Biochemist: The target is SarZ, a helix-turn-helix transcriptional regulator from Cellvibrio sp. PSBB006, and the design is a 74-residue minibinder.

Target: MYYCIPWNILSRVAMKIPPSLLGAGVQCLSIVYQQLAARLNRQLEPLGLNMTQISLLTHLVHANREETVLGLAQTMQMNQPAVTKAIQAMDVRGWVQKRKCKKDARVSYVTVTADGKDHLNRAQQACVPLLQKTFSGLEEQELRQLIDLLQKINNTAWKSDQPSAE

Starting binder: DENEEYRERFNELMRQAIDLLFEIYENGATDENREEFRRLLSEAYEVYLKMGSDISGEGRAFFHFLFSLMYRFV

Predicted structure:
Amino acid sequence: MYYCIPWNILSRVAMKIPPSLLGAGVQCLSIVYQQLAARLNRQLEPLGLNMTQISLLTHLVHANREETVLGLAQTMQMNQPAVTKAIQAMDVRGWVQKRKCKKDARVSYVTVTADGKDHLNRAQQACVPLLQKTFSGLEEQELRQLIDLLQKINNTAWKSDQPSAE
Amino acid sequence: DENEEYRERFNELMRQAIDLLFEIYENGATDENREEFRRLLSEAYEVYLKMGSDISGEGRAFFHFLFSLMYRFV
Repeated sequence: MYYCIPWNILSRVAMKIPPSLLGAGVQCLSIVYQQLAARLNRQLEPLGLNMTQISLLTHLVHANREETVLGLAQTMQMNQPAVTKAIQAMDVRGWVQKRKCKKDARVSYVTVTADGKDHLNRAQQACVPLLQKTFSGLEEQELRQLIDLLQKINNTAWKSDQPSAE
Repeated sequence: DENEEYRERFNELMRQAIDLLFEIYENGATDENREEFRRLLSEAYEVYLKMGSDISGEGRAFFHFLFSLMYRFV
């Protein structure tokens, strides 16, 4: 005696996605990221900001607290000379304020200034048209679908192989 | 792996934030739901800062700036 298995159940067996199609997906994501990153950097250049400076300025504005240069380097996972250089450049522009620790001259403290907050605001507004252009070929529903698909990747692909039932 | 726990927490917070963002644009913004969106983003931001070093410096910079755009313009 044998069991009859409906065709529609057999067709639900998971199929491997062809490697060339997987490659196309990754290549499209890579090209979009590279093009957007390049254009964002060019948009910020006339405002006197490179990507290191915008990262530090953004963090200092959001955190809204005094931080050490060493603590910033650790938090932002940047090497300390790069952070020191970026902070010095922004201090000269009046976007941050740096002061040395009286007990240890190797320690410098950093806070964002009101001008630094205003400058970040200007950078944010200057980039809105770039983001509009980036997605200009999509309808709103297509952008929502893209967001959903990207979230699905992020929610499944990077998880541990261990069972979730612990 | 502590990085995996942080990634999972970050992804869950971002899922909640984006779900709320879709609700905001579908059903209307209020001071309450904007503040909840910002709270979810701020928590995701703090988790992101703890995630491991495998992320490129450029990728991390891109995240910080785009986080600030979502945070500001909701």

Where does it sit?

Structural biologist: On a mostly helical site, with hydrophobic target residues such as L40 and I54 and polar ones such as Q124 and R144. All structures and effects here are determined computationally, not by experiment. Swaps are in the binder, and the residues they touch are the target's. Each variant is compared with the parent sequence, the best so far, and replaces it only by improving on it.

Biochemist: What's the verdict on E4K/F65I?

Structural biologist: Neutral: predicted binding is about unchanged. In helix 1, K4 loses the contact with S160. In helix 3, F65 reaches a pocket including L40, I54 and C127, whereas the smaller isoleucine touches only Q124. New contacts elsewhere, including a hydrogen bond from binder E58 to N41, may compensate.

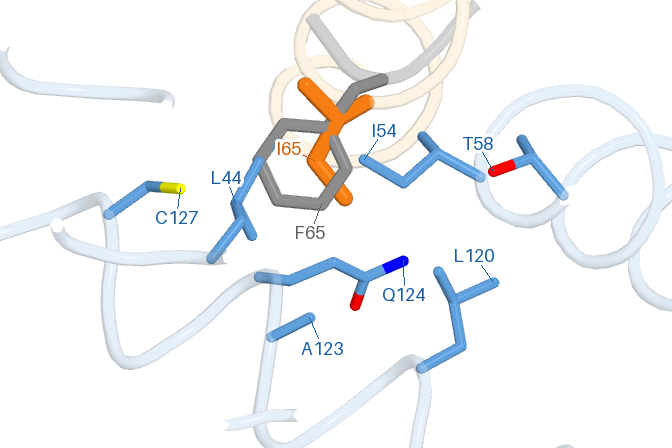
F65I beside target I54, Q124 and C127, with the old side chain gray, the new orange and target residues blue. These views use one predicted model apiece and draw its polar contacts as dashes; the text goes by what most predictions agree on, which may be fewer bonds.

Biochemist: What would you expect from F22Y/A61K?

Structural biologist: Expect stronger binding, so this becomes the parent sequence. In helix 1, tyrosine gives up I147 but stays against R144, adding hydrogen bonds to that residue's backbone and to D148. In helix 3, A61 touches only target M51, while the longer lysine also reaches M78 and hydrogen-bonds to T52. Either swap could be responsible.

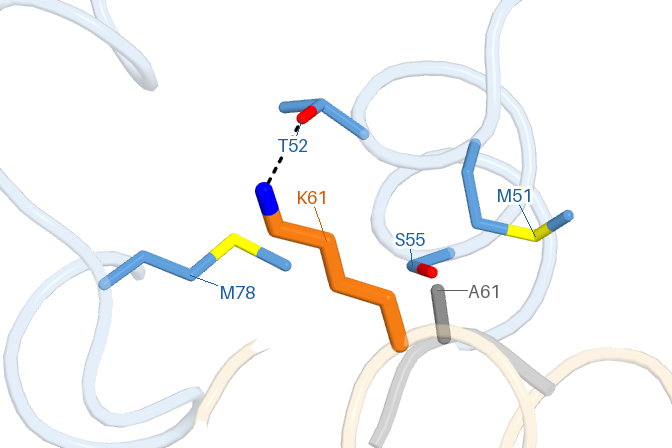
A61K with target M51, T52, S55 and M78.

Biochemist: Could E4S/M51S/Y71T weaken the interaction?

Structural biologist: Yes, the prediction is far weaker binding. S4 scarcely reaches K159 and S160, binder loop residue 51 loses its backbone hydrogen bond to Q77, and T71 leaves H62. Shortening all three side chains probably strips away useful contact, though their shares are unclear.

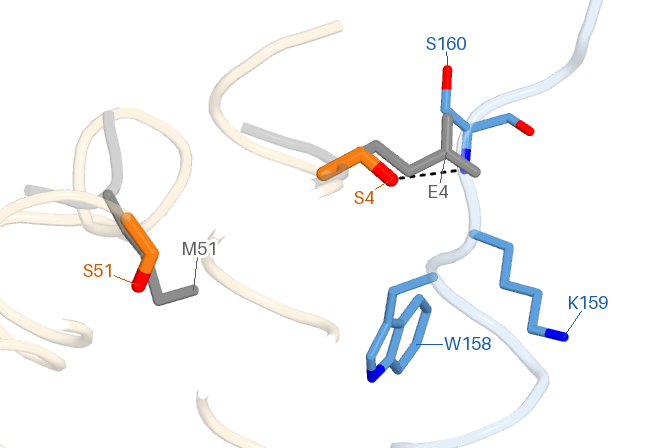
E4S and M51S with target W158, K159 and S160.

Biochemist: True or false: K61Y/H64L/R72G would outperform the parent sequence.

Structural biologist: False, it is predicted to underperform badly. Y61 keeps lysine's packing but not its hydrogen bonds, L64 loses T58, and glycine abandons arginine's hydrogen bonds to N121 and Q124. Lost polar contacts along helix 3 are a plausible cause.

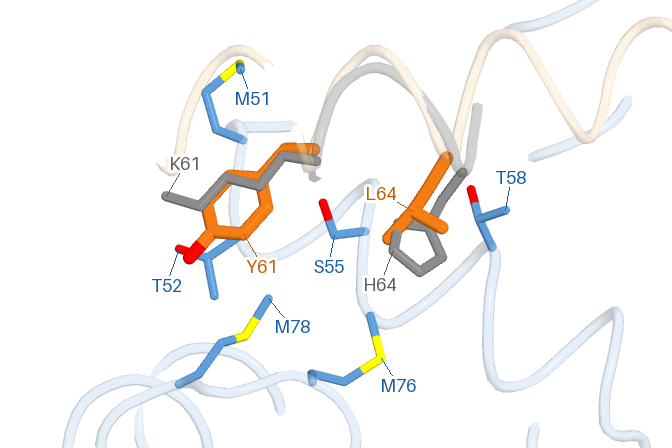
K61Y and H64L with target T52, S55, T58 and M76.

Biochemist: I only have budget for improvements. Does G59V/H64L/R72T qualify?

Structural biologist: It doesn't; predicted binding is flat. V59, like glycine, only grazes Y33, and L64 retains just M76. T72 loses N121 but still hydrogen-bonds to Q124, which may cushion the change.

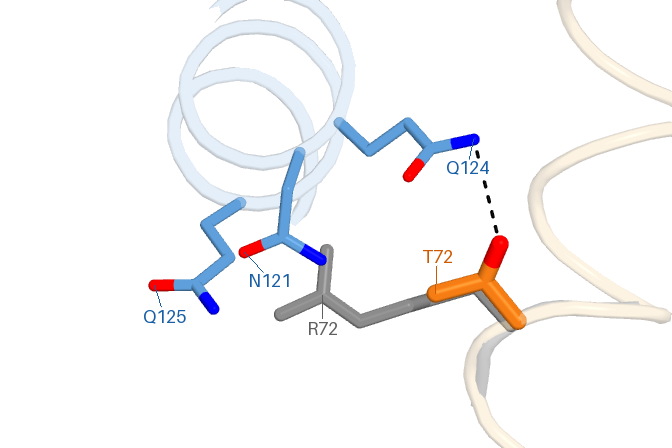
R72T with target N121, Q124 and Q125.

Biochemist: Can you tell me whether Y22R/R60H/F62Y damages the interface?

Structural biologist: Yes, binding is predicted to suffer. R22 loses tyrosine's hydrogen bonds and brings a positive charge near R144, a likely source of repulsion. In helix 3, H60 trades Q77 for a hydrogen bond to the M76 backbone, and Y62 trades L40 for one to N41.

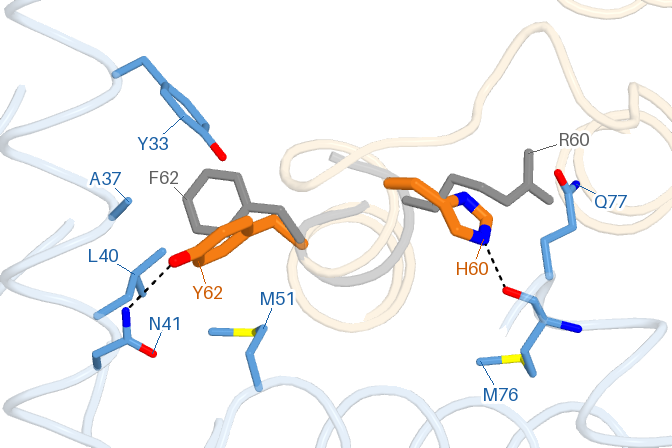
F62Y and R60H with target L40, N41, M76 and Q77.

Biochemist: And the verdict on R72L alone?

Structural biologist: Unfavourable, with weaker predicted binding. Leucine rests against Q124 but cannot reproduce arginine's hydrogen bonds to it or to N121. These amide side chains appear to prefer a polar partner.

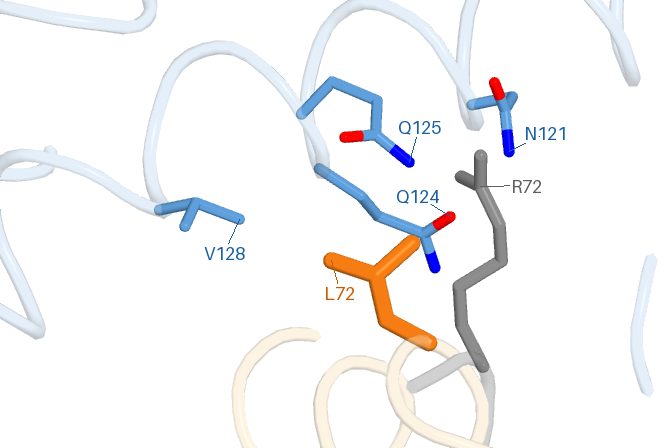
R72L with target N121, Q124, Q125 and V128.

Biochemist: What should I expect with E26D?

Structural biologist: Expect tighter binding, making this the new parent sequence. The shorter acid in helix 1 keeps the salt bridge to R144, yet sits near the similarly charged E140. The contacts don't explain the gain.

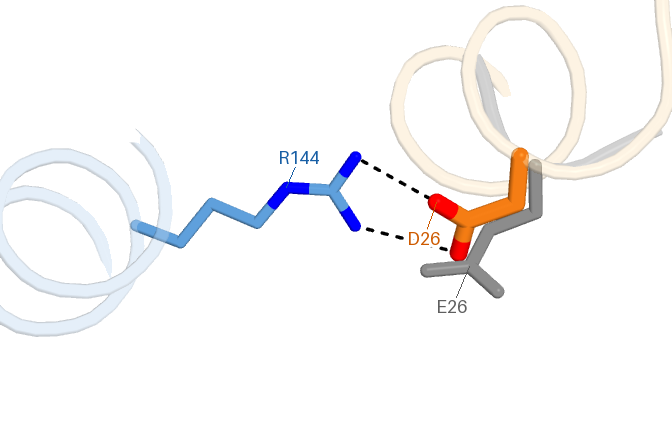
E26D with target R144.

Biochemist: Could F62M weaken binding?

Structural biologist: Unlikely; the prediction stays similar. Methionine keeps Y33 and A37 and exchanges L40 for L36, so this greasy patch apparently doesn't require a ring.

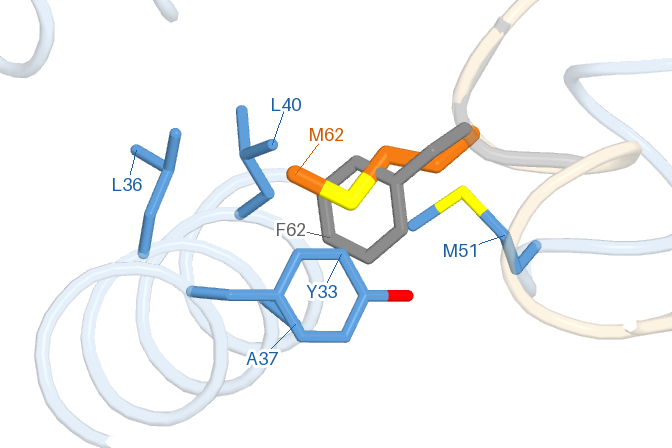
F62M with target Y33, L36, A37 and L40.

Biochemist: True or false: Q16R beats the parent sequence.

Structural biologist: False, the two are predicted to tie. Neither side chain at this helix 1 position makes lasting contact with the target.

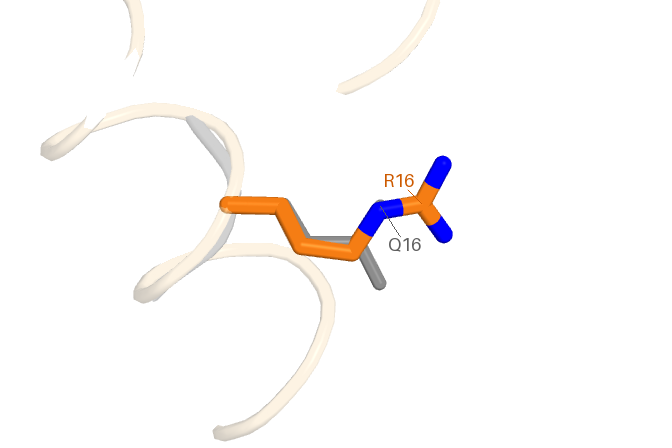
Q16R, with no target residue near enough to draw.

Biochemist: Does R60K qualify as an improvement?

Structural biologist: It doesn't; computed binding is level. Arginine lies against Q77 and hydrogen-bonds to its backbone. Lysine also hydrogen-bonds to Q77, which may suffice, even though binder K61 loses T52 and M78.

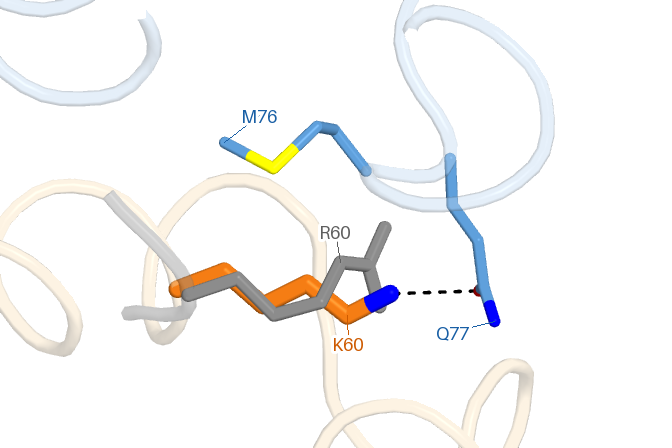
R60K with target M76 and Q77.

Biochemist: Does G57V/H64I/R72K harm the interface?

Structural biologist: No, it is predicted to benefit binding, and all three swaps enter the parent sequence. V57 only brushes Q77. I64 keeps histidine's contacts with S55, T58 and M76 using a nonpolar side chain, perhaps a better fit. K72 retains a hydrogen bond to N121 and leans on Q124, while binder S42 gains a hydrogen bond to H62. No single swap can take the credit.

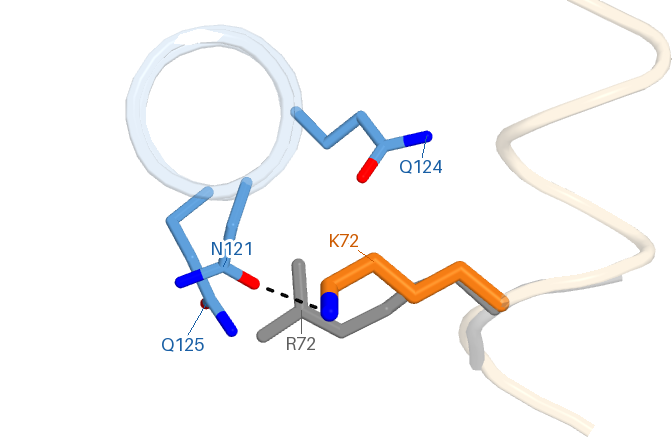
R72K with target N121, Q124 and Q125.

Biochemist: What's your verdict on Y22W/F62M/L69I?

Structural biologist: Neutral, with little predicted change. W22 loses tyrosine's hydrogen bonds but covers R144 and I147, possibly making up the difference. M62 stays on its hydrophobic patch, and I69 in helix 3 meets Q124 and L131 as leucine does.

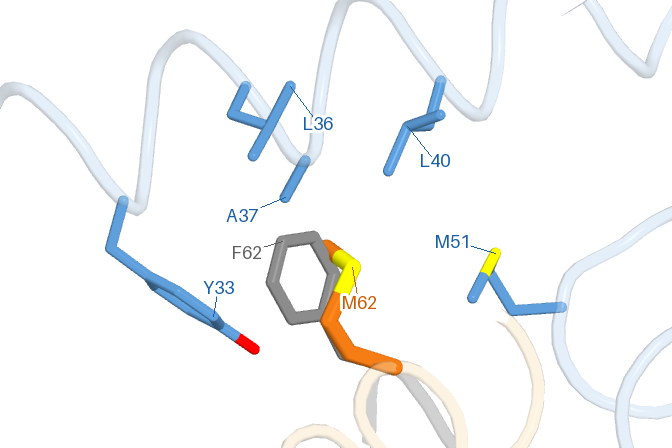
F62M with target Y33, A37, L40 and M51.

Biochemist: What would you expect if F62W/F67T were applied?

Structural biologist: Expect roughly unchanged binding. W62 gives up L36 but reaches target M51 and hydrogen-bonds to Y33, while T67 in helix 3 loses phenylalanine's contact with H62. Gains and losses may cancel.

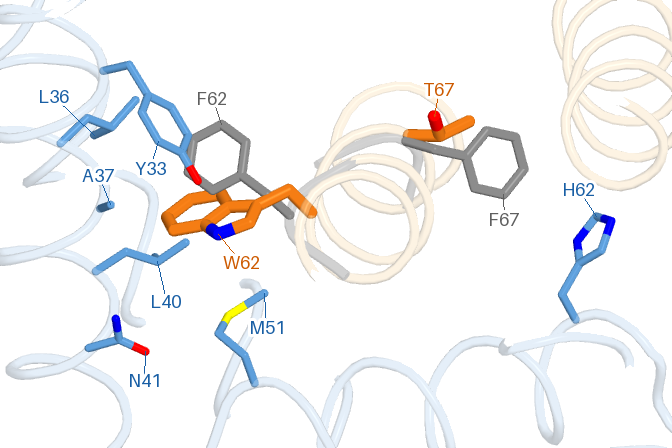
F62W and F67T with target Y33, L40, M51 and H62.

Biochemist: Could E4R weaken the interaction?

Structural biologist: Unlikely; modelled binding stays similar. Arginine loses glutamate's hydrogen bond to the S160 backbone but still touches K159. Tolerance of reversed charge suggests that this contact with the target's tail matters little.

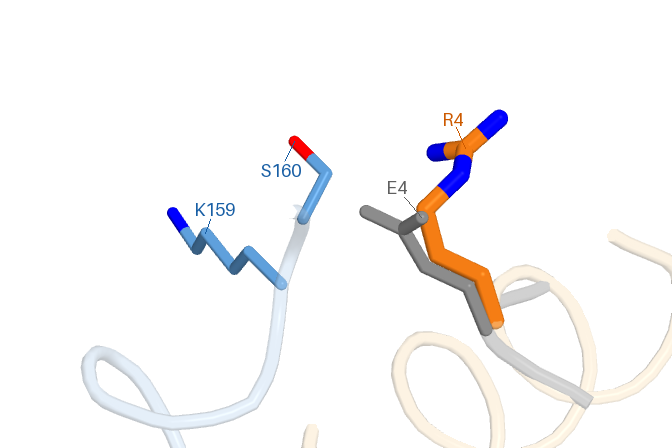
E4R with target K159 and S160.

Biochemist: True or false: D54E/L69I would outperform the parent sequence.

Structural biologist: False, they come out even in the prediction. Loop position 54 has no stable target contact with either acid, and I69 again preserves the packing against Q124 and L131.

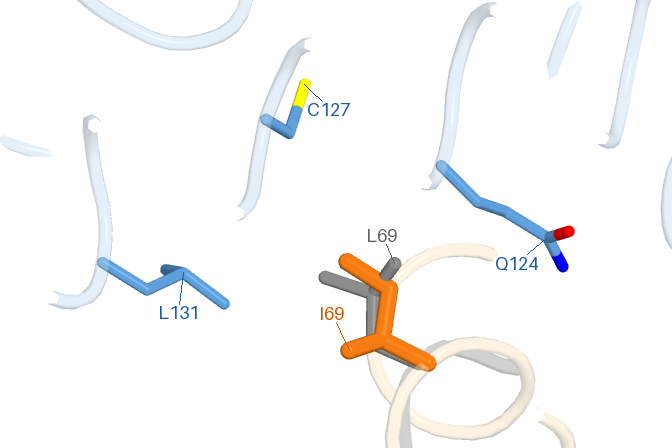
L69I with target Q124, C127 and L131.

Biochemist: Would Y22F/G52P/I64H earn a place in my budget?

Structural biologist: No, predicted binding goes down. F22 touches R144 and I147 but lacks tyrosine's hydrogen bonds. P52 hardly meets Q77, like glycine, though it may constrain the loop. H64 keeps isoleucine's partners, while binder S42 loses H62. The cause can't be pinned on one swap.

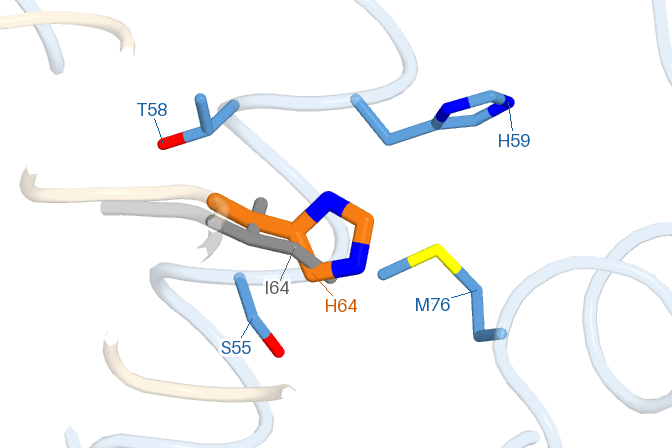
I64H with target S55, T58, H59 and M76.

Biochemist: Which design comes out best overall?

Structural biologist: The one carrying F22Y/E26D/G57V/A61K/H64I/R72K. It has a confidently modelled interface and is predicted to bind far better than the start.

Final binder: DENEEYRERFNELMRQAIDLLYEIYDNGATDENREEFRRLLSEAYEVYLKMGSDISVEGRKFFIFLFSLMYKFV

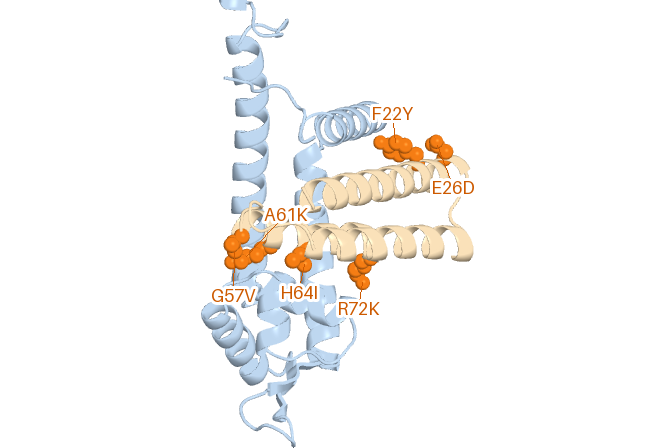
The final complex, with the target pale blue, the binder pale orange and the changed side chains as orange spheres.

Biochemist: So what does this target want from a binder?

Structural biologist: The predictions favor a hydrophobic face on helix 3 with polar partners alongside. Binder position 62 accepts phenylalanine, methionine or tryptophan against Y33 and L40, and 69 accepts leucine or isoleucine against L131. F65 occupies the pocket by I54, although a variant with isoleucine there ties. I64 against M76 and K61 reaching T52 are favored, each only as part of a combination. Position 72 suits a hydrogen-bond donor facing N121 or Q124, with lysine in the best design. On helix 1, the predictions favor aspartate at 26 to pair with R144, and tyrosine or tryptophan at 22.

They argue against leucine at 72 and, less directly because other swaps accompany them, against glycine there, a positive charge at 22, and shortening positions 4, 51 and 71 together.